Substitutions in a minibinder against a Lasiodiplodia BTB domain-containing protein

The target was a BTB domain-containing protein from Lasiodiplodia.

Target sequence: MDDKTKKSDLDRCGWLTSCWDTIERVDEMRESPETRDFTIHCGVREFKVHSELLSLRSKYFSRMFHHPYLETLSNKIEFPDDDPDAIADMVDYMYSTSFYRMQIDQSFAAFIHRSAQLFIIADKYEVKSLRSTVLEAFEWALKARPPKDWSATELRQLINMVYDSTIQGSELRPILVNALGNPLFDKLLDGMREGLYESPDFLYELMLSMRSHRLGPHAMVFFNDYPYLSF

Starting minibinder sequence: MKTYYLLYDLEVEKKLKDGKIEEVSVFAVTRVEDTPEEAKLTIDIGDRVIKATVKKPPGISERKLDRRIFIVVLRVAMAILNE

The two are predicted to dock like this:
Amino acid sequence: MDDKTKKSDLDRCGWLTSCWDTIERVDEMRESPETRDFTIHCGVREFKVHSELLSLRSKYFSRMFHHPYLETLSNKIEFPDDDPDAIADMVDYMYSTSFYRMQIDQSFAAFIHRSAQLFIIADKYEVKSLRSTVLEAFEWALKARPPKDWSATELRQLINMVYDSTIQGSELRPILVNALGNPLFDKLLDGMREGLYESPDFLYELMLSMRSHRLGPHAMVFFNDYPYLSF
Amino acid sequence: MKTYYLLYDLEVEKKLKDGKIEEVSVFAVTRVEDTPEEAKLTIDIGDRVIKATVKKPPGISERKLDRRIFIVVLRVAMAILNE
Repeated sequence: MDDKTKKSDLDRCGWLTSCWDTIERVDEMRESPETRDFTIHCGVREFKVHSELLSLRSKYFSRMFHHPYLETLSNKIEFPDDDPDAIADMVDYMYSTSFYRMQIDQSFAAFIHRSAQLFIIADKYEVKSLRSTVLEAFEWALKARPPKDWSATELRQLINMVYDSTIQGSELRPILVNALGNPLFDKLLDGMREGLYESPDFLYELMLSMRSHRLGPHAMVFFNDYPYLSF
Repeated sequence: MKTYYLLYDLEVEKKLKDGKIEEVSVFAVTRVEDTPEEAKLTIDIGDRVIKATVKKPPGISERKLDRRIFIVVLRVAMAILNE
């Protein structure tokens, strides 16, 4: 056994690479609030931040700072149409160690809803690590919650939020549709039938998902307008 | 004692057979049982579940505890991926 080689490989193998260097740089910025040089305004809230942090964690802001616009010259930007709490969560994530937290006393429905909201914000502002983390969290929580624990109201609200806030091709839609394809949801979905007629895109995509699982490759011939359903 | 979950989508370096290094994404669900003296972790990486413990110095902040937990989770993910 060669302990020197294994120890050296572990020490160099990546713990000190792209992930750790980023964490250390973010920690340096977090401990230096006096060097914050940019302000995000969202409703009545403002967030004083480091432009370097924004560039490091967001391609949206990286492009903005490389093309001098009014926001770059004034050191501020306005997000009047976004939820201030979601923007705050995004900023907190950027200054954190890249985790997403669920308290044990937080309902699964609230957590699933928040994860979808954060995905929409992270996608809009191109925070790749947040985007991927909350997408995984969304899927995990949907799978973890027993179907019997859902109410029709909770499920209707989730379907509406996802479909009202996304367009065709959003990764949220197939994850939601696939989770609801579990036969244990059939009674719940049937009981909310009238409300589902008001969500025709959801019904269509659910039908395509169920058809794809039953027919296999044949369903792909009928999915010209839905390439994300190509399994 | 309080109990919560920390969910991570980690970019972890894996050493391949030919010596090349590949970055692999790992989704880790960590259940934390947080007591005054320690945080007990149950780290679920899909096909493996690893238990670990993080000692808490007196007066440690939530942010510093989160950092210590993250380091442990990342080390566990690295160790499992490079077995």

Nothing here rests on binding measurements, as every structure and effect is a prediction.

The first round changed the binder's Leu7 to Phe and Phe70 to Tyr. Leu7, in the first strand, formed a backbone hydrogen bond with target Tyr100 and lay against target Phe111, Ala137 and Trp140. Phe70, in the helix, touched target Ile23. The modelled interaction got stronger, and this design became the parent. Phe7 kept the leucine's contacts and also leaned on Tyr100, while Tyr70 added target Thr97. The larger ring at position 7 may have filled its hydrophobic pocket more completely, although the two substitutions were not tested separately.

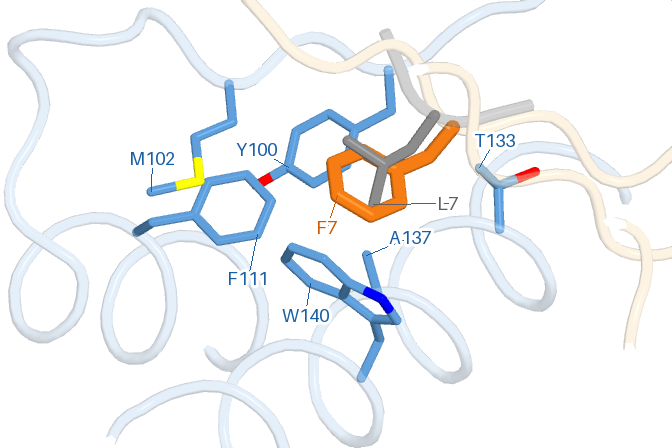
Leu7 to Phe among target Tyr100, Phe111, Ala137 and Trp140, with the old side chain in gray, the new one in orange and target residues in blue. Here and below, any dashes link polar atoms that lie close in one sampled model; the text follows the consensus of the predictions, so the two can differ.

The second round changed Glu62 to Thr and Ile71 to Val, both in the binder's helix. Glu62 had formed a salt bridge with target Arg101, and Ile71 had rested on target Trp20. The design ranked about level with the parent, which was retained. Thr62 made no lasting contact, whereas Val71 still reached Trp20. The lost salt bridge was apparently dispensable, perhaps because binder Asp66 also paired with Arg101.

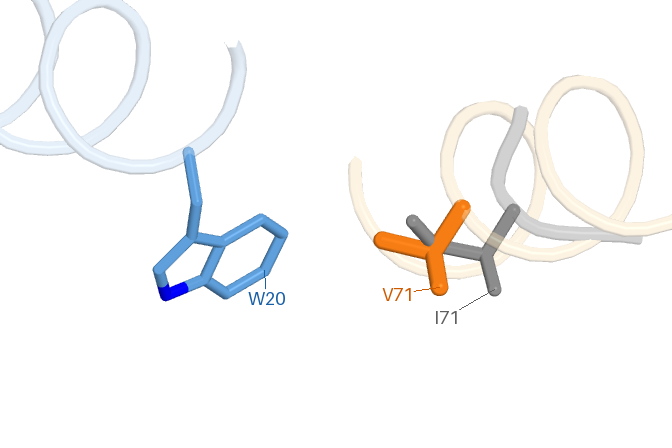
Ile71 to Val beside target Trp20.

The third round replaced Arg67 with Leu and Arg75 with Asn. In the parent's helix, Arg67 lay against target Trp20 and made a salt bridge with target Asp27, while Arg75 had no stable partner. The predicted effect was neutral, and neither substitution was kept. Leu67 met target Ile23 and Thr97, and Asn75 grazed target Leu16. Nonpolar contact may have compensated for the lost charge pair.

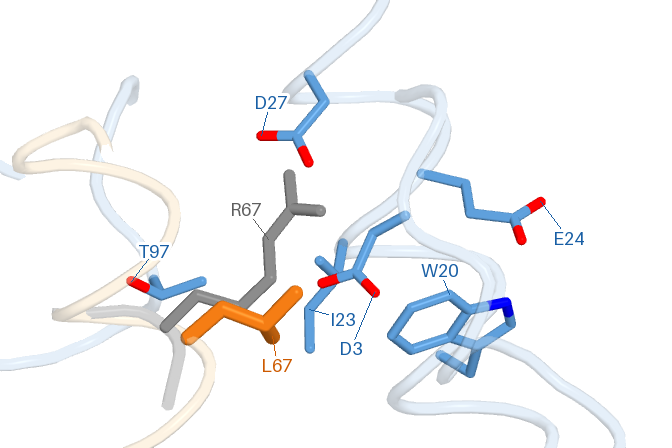
Arg67 to Leu near target Trp20, Ile23, Asp27 and Thr97.

In the fourth round, Phe7 was changed to Tyr and Asp66 to Leu. Phe7 occupied the pocket lined by target Tyr100, Phe111, Ala137 and Trp140, and Asp66, on the helix, touched target Phe99 and paired with Arg101. The modelled interaction became much weaker, so the parent stood. Tyr7 had the same neighbours as the phenylalanine, and Leu66 kept Phe99 but could not form the salt bridge. Binder Thr3 also lost its backbone hydrogen bond to target Ile104, and binder Tyr4 lost contact with Arg101. Burying a hydroxyl in a nonpolar pocket may have been costly, but removing the acid beside Arg101 could also have contributed.

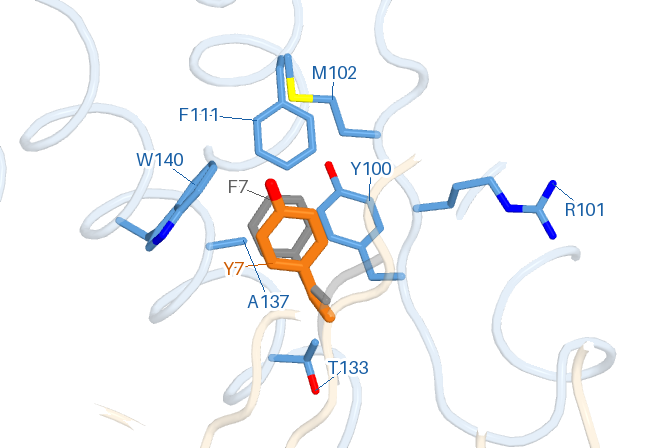
Phe7 to Tyr among target Tyr100, Phe111, Ala137 and Trp140.

The fifth round took Phe7 to Val and Asn82 to Ser. The phenylalanine sat in its largely aromatic pocket, whereas Asn82, near the binder's C terminus, made no steady contact. This design ranked far worse and was discarded. Val7 kept the backbone bond and touched target Tyr100, Phe111 and Thr133, but no longer reached Ala137 or Trp140. Binder Tyr5 lost target Met102, and binder Asp9 came close to the like charge of target Glu136. Since Ser82 also stayed clear of the target, an underfilled pocket was the likelier cause.

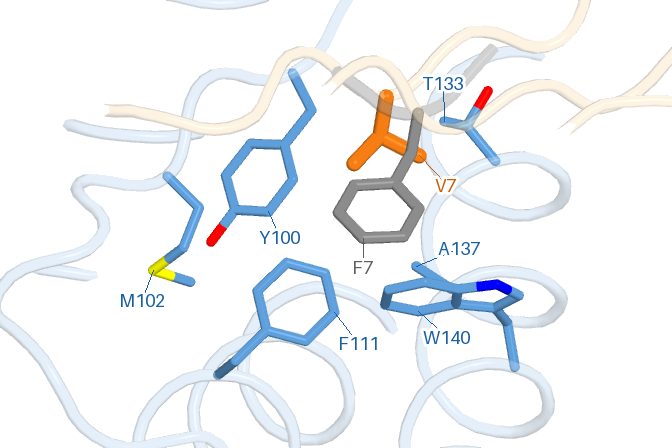
Phe7 to Val, with target Tyr100, Phe111, Thr133, Ala137 and Trp140.

The sixth round changed Glu11 to Gln and Glu13 to Trp, further along the binder's first strand. Glu11 had no regular partner, and Glu13 touched target Trp15. The modelled interaction was essentially unchanged, and the parent was kept. Gln11 lay against Trp15 and made a backbone hydrogen bond to it, while Trp13 contacted target Cys13 and Trp15. These added contacts did not explain the lack of a gain.

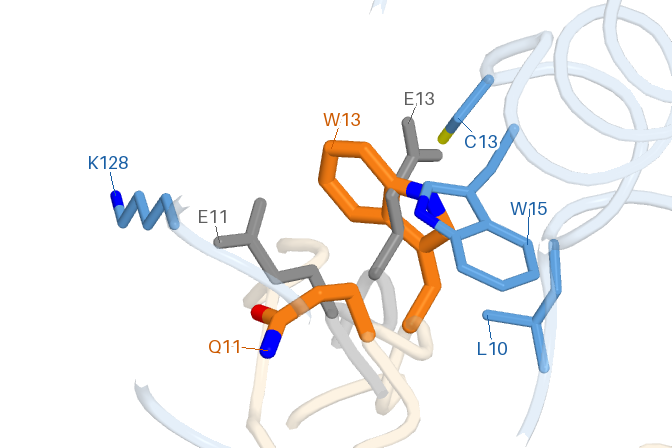
Glu13 to Trp and Glu11 to Gln near target Cys13 and Trp15.

In the seventh round, the helix received Tyr70 to Met and Arg75 to Ile. Tyr70 had touched target Ile23 and Thr97, and Arg75 had no consistent contact. There was no appreciable change in rank, and the design was set aside. Met70 retained only Ile23, and Ile75 found no partner. Position 70 thus seemed not to need a ring or a hydroxyl, which pointed tentatively to Phe7 as the source of the first round's gain.

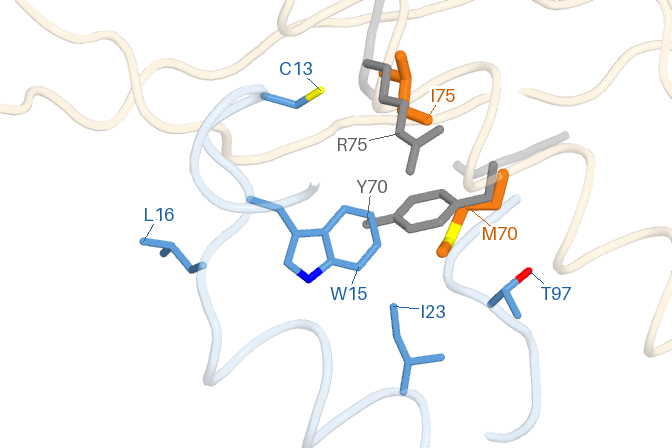
Tyr70 to Met and Arg75 to Ile, with target Trp15, Leu16, Ile23 and Thr97.

The eighth round changed Val29 to Gly and Arg75 to Lys. Val29, in the binder's second strand, rested on target Trp140, while Arg75 was unengaged. The predicted effect was negative, and the parent remained. Gly29 lost the tryptophan contact, and Lys75 touched target Cys13. Binder Lys2 also displaced Thr3 as the partner of target Ile104. Because position 75 had already tolerated Asn and Ile, glycine was the more probable cause, as it both uncovered Trp140 and is poorly suited to a β-strand.

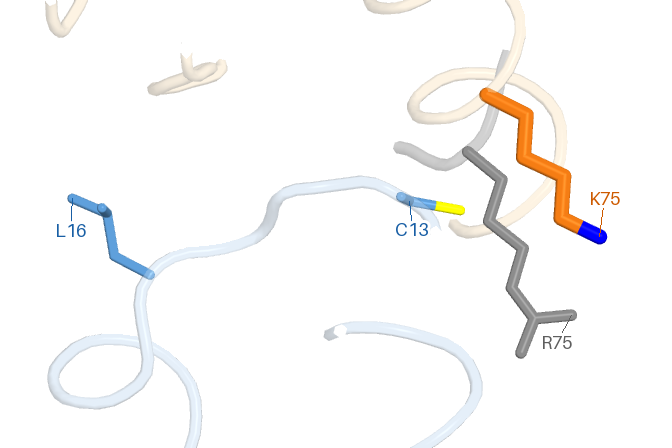
Arg75 to Lys near target Cys13 and Leu16.

The ninth round combined Phe7 to Lys with Phe27 to Val. Phe7 filled the pocket between target Tyr100 and Trp140, and Phe27, in the second strand, lay against target Glu136. The modelled interaction got weaker, and both substitutions were dropped. The binder shifted on the target. Lys7 hydrogen-bonded to target Thr133 and formed a salt bridge with Glu136, but left Phe111, Ala137 and Trp140, while Val27 only brushed Glu136. The new polar bonds probably could not make up for the hydrophobic contact given up at the two positions.

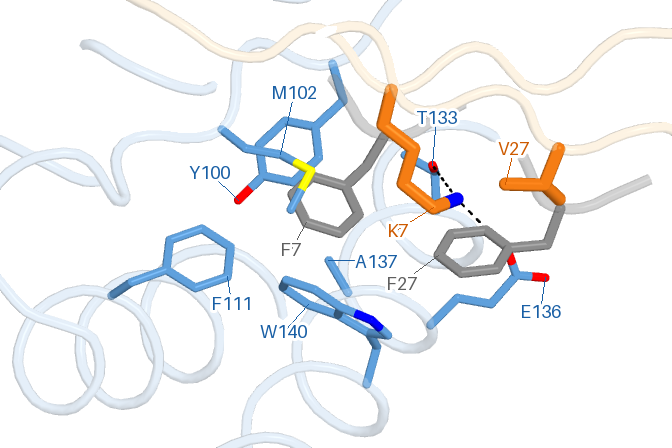
Phe7 to Lys and Phe27 to Val, with target Phe111, Thr133, Glu136 and Trp140.

The tenth round changed Glu23 to Met and Ile71 to Met. Glu23, in the second strand, had no steady partner, and Ile71 touched target Trp20 from the helix. The design ranked better and replaced the parent. Met23 made slight contact with target Trp15, and Met71 remained on Trp20. Elsewhere, binder Val12 gained Trp15 and binder Arg67 gained target Ile23, although Thr3 again gave way to Lys2 at target Ile104. Flexible nonpolar side chains may have fitted this tryptophan-bearing surface more closely, but the contacts did not show which methionine mattered.

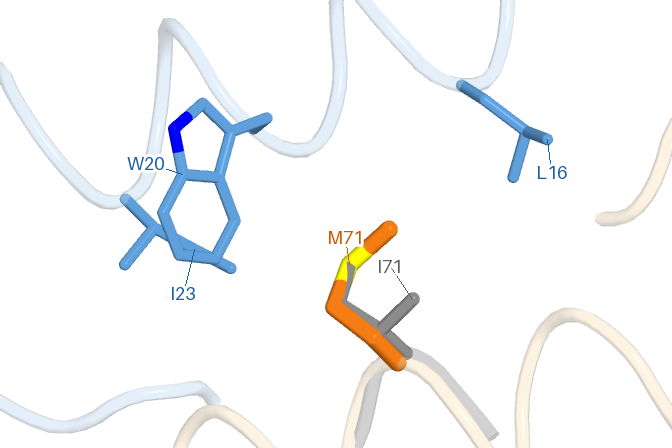
Ile71 to Met near target Leu16, Trp20 and Ile23.

The eleventh round changed Phe27 to Glu and Arg63 to Gln. Phe27 had covered target Glu136. Arg63, on the helix, had formed a salt bridge with target Glu31 while lying against the like-charged target Arg30. The predicted effect was strongly negative, leaving the parent in place. Glu27 put a negative charge next to Glu136, and Gln63 kept Arg30 and hydrogen-bonded to target Asp27. Binder Thr3 recovered its bond to target Ile104, but Tyr5 lost target Met102 and Asp9 lost target Thr133. Repulsion between the glutamates, along with the loss of the ring, was a plausible explanation.

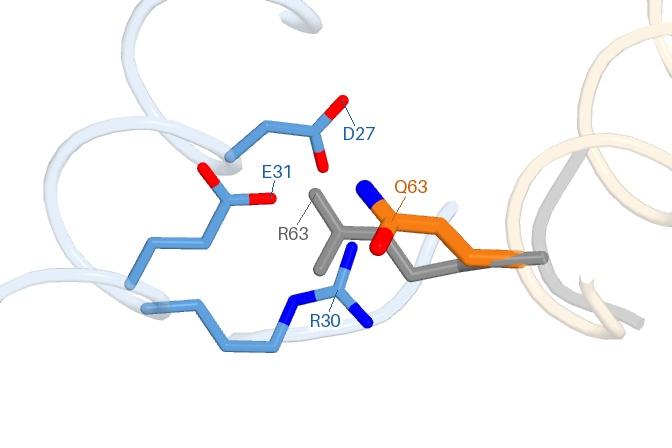
Arg63 to Gln beside target Asp27, Arg30 and Glu31.

In the twelfth round, Arg63 was changed to Tyr and Met78 to Ser. Arg63 had contacted target Arg30 and Glu31, and Met78, late in the helix, had rested on target Trp15 and Leu16. The modelled interaction held about steady, and the parent was unchanged. Tyr63 hydrogen-bonded to target Asp27 and spread over Arg30, Ser96 and Thr97, whereas Ser78 only skimmed Trp15. A gain and a loss may have cancelled. Still, Arg63 appeared replaceable, which made Glu27 the likelier source of the preceding round's decline.

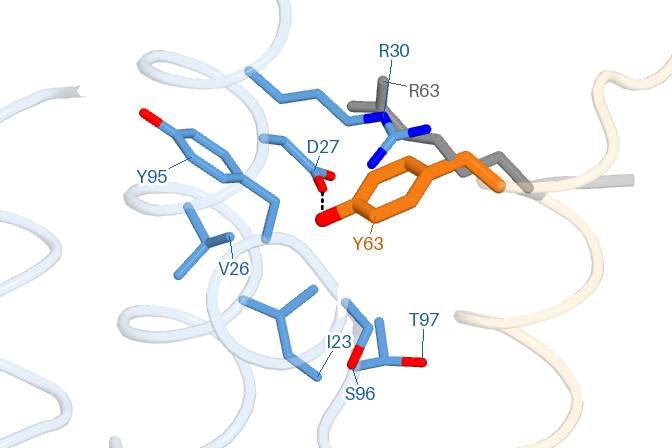
Arg63 to Tyr among target Asp27, Arg30, Ser96 and Thr97.

The thirteenth round changed Asp9 to Thr and Arg68 to Asp. Asp9, in the first strand, hydrogen-bonded to target Ser132 and touched Thr133, while Arg68, in the helix, had no stable contact. The predicted effect was positive, and the design was adopted as the parent. Thr9 lay against both target residues and hydrogen-bonded with Thr133 through backbone and side-chain groups. Binder Thr3 regained its backbone bond to target Ile104, and Tyr4 met target Gln103. Threonine suits a strand and carries no charge to repel the nearby target Glu136, so it probably contributed most. Asp68 made no contact, though an indirect effect could not be excluded.

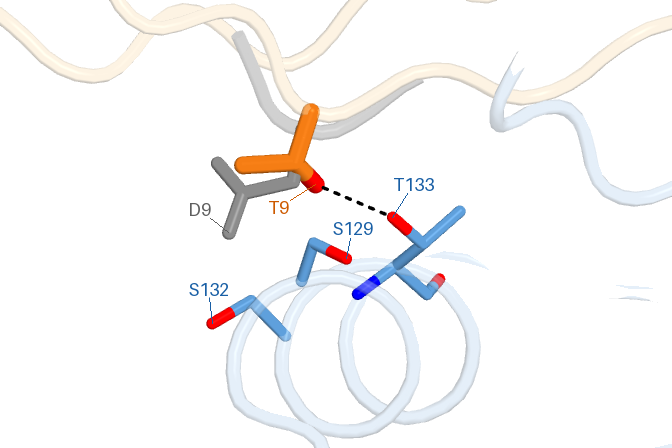
Asp9 to Thr beside target Ser129, Ser132 and Thr133.

The fourteenth round introduced Glu13 to Pro and Arg75 to Glu. Binder Glu13 had touched target Trp15, and Arg75 still lacked a partner. The design ranked much as the parent did and was not carried forward. Pro13 preserved the Trp15 contact, and Glu75 reached target Leu16. Even a charge reversal seemed to matter little at position 75, consistent with a place at the rim of the interface.

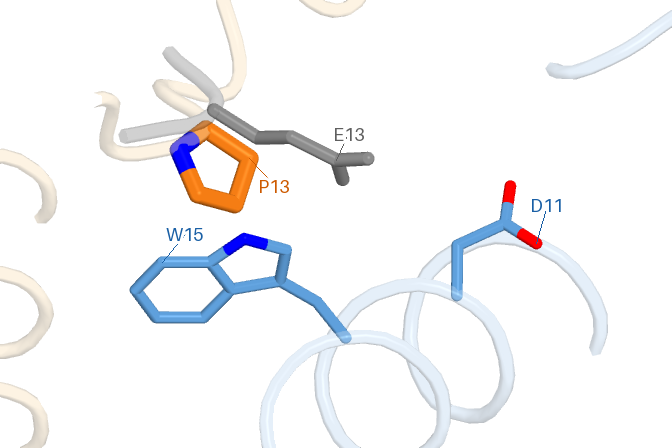
Glu13 to Pro near target Asp11 and Trp15.

The fifteenth round paired Glu13 to Pro with Glu62 to Arg. In this parent, Glu13 touched target Trp15 and Glu62 had no persistent contact. The predicted effect was negligible, so the parent was retained. Pro13 again met Trp15. Arg62 brought a positive charge near target Arg101, and binder Asp66 lost its salt bridge to that residue. This tolerance suggested that the bridge alone did not account for the large decline in the fourth round.

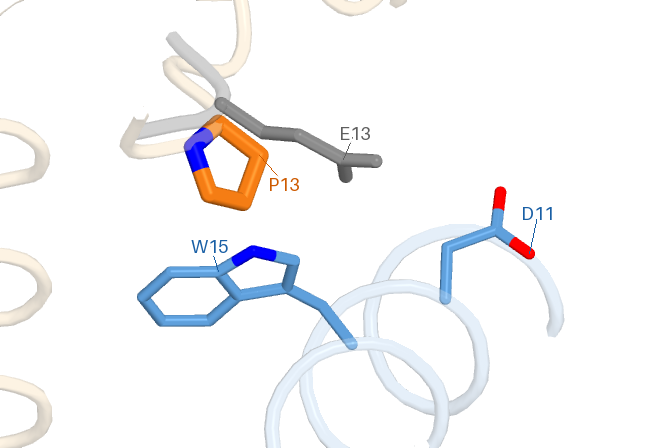
Glu13 to Pro, shown with target Asp11 and Trp15.

The sixteenth round changed both Arg67 and Met78 to Ala. Arg67 had stretched across target Trp20, Ile23 and Thr97 and paired with Asp27, while Met78 had touched target Trp15 and Leu16. The modelled interaction was neither clearly stronger nor weaker, and the parent was kept. Ala67 was only in marginal contact with Trp20, Ile23 and Thr97, Ala78 retained Trp15, and binder Met71 gained Ile23. The long side chains apparently contributed little, or alanine's preference for helices offset their loss.

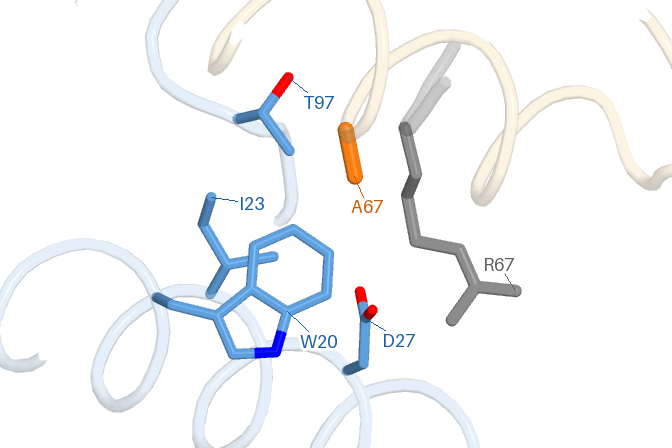
Arg67 to Ala near target Trp20, Ile23, Asp27 and Thr97.

The best design overall was that of the thirteenth round, which carried Leu7 to Phe, Asp9 to Thr, Glu23 to Met, Arg68 to Asp, Phe70 to Tyr and Ile71 to Met. It ranked far better than the starting design, and its interface was predicted with confidence.

Final sequence: MKTYYLFYTLEVEKKLKDGKIEMVSVFAVTRVEDTPEEAKLTIDIGDRVIKATVKKPPGISERKLDRDIYMVVLRVAMAILNE

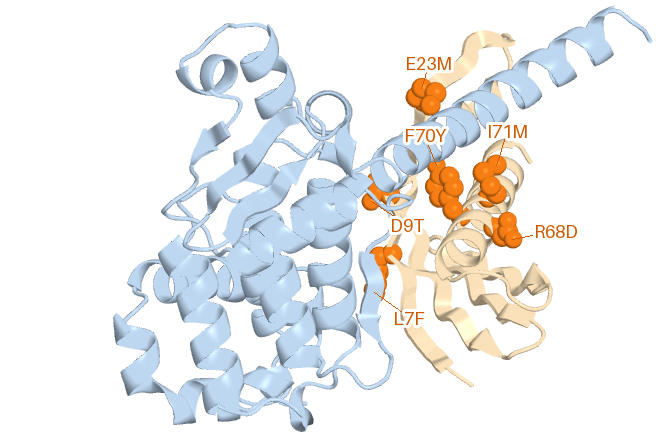
The whole final complex, with the target in pale blue, the binder in pale orange and the side chains that differ from the start as orange spheres.

The predictions favored a binder whose first strand paired with the target's, through backbone bonds from binder positions 3, 5 and 7 to target Ile104, Met102 and Tyr100. Position 7 appeared to need a large nonpolar side chain for the pocket of target Tyr100, Phe111, Ala137 and Trp140, and Phe did best. A small, neutral hydrogen-bonding residue, Thr, suited position 9 against target Ser132 and Thr133. In the second strand, the favored designs kept Phe27 over target Glu136 and Val29 on target Trp140.

On the target's helical face, the predictions favored hydrophobic side chains, with Tyr or Met at binder position 70 against Ile23, Met71 against Trp20, and possibly Met23 near Trp15. Binder positions 11, 13, 62, 63, 67, 75 and 78 tolerated varied chemistry, and adding or removing their contacts made little difference. The substitutions to avoid, each judged from a paired change, were Tyr, Val or Lys at position 7, Gly at 29 and an acid at 27, with Val27 and Leu66 also suspect.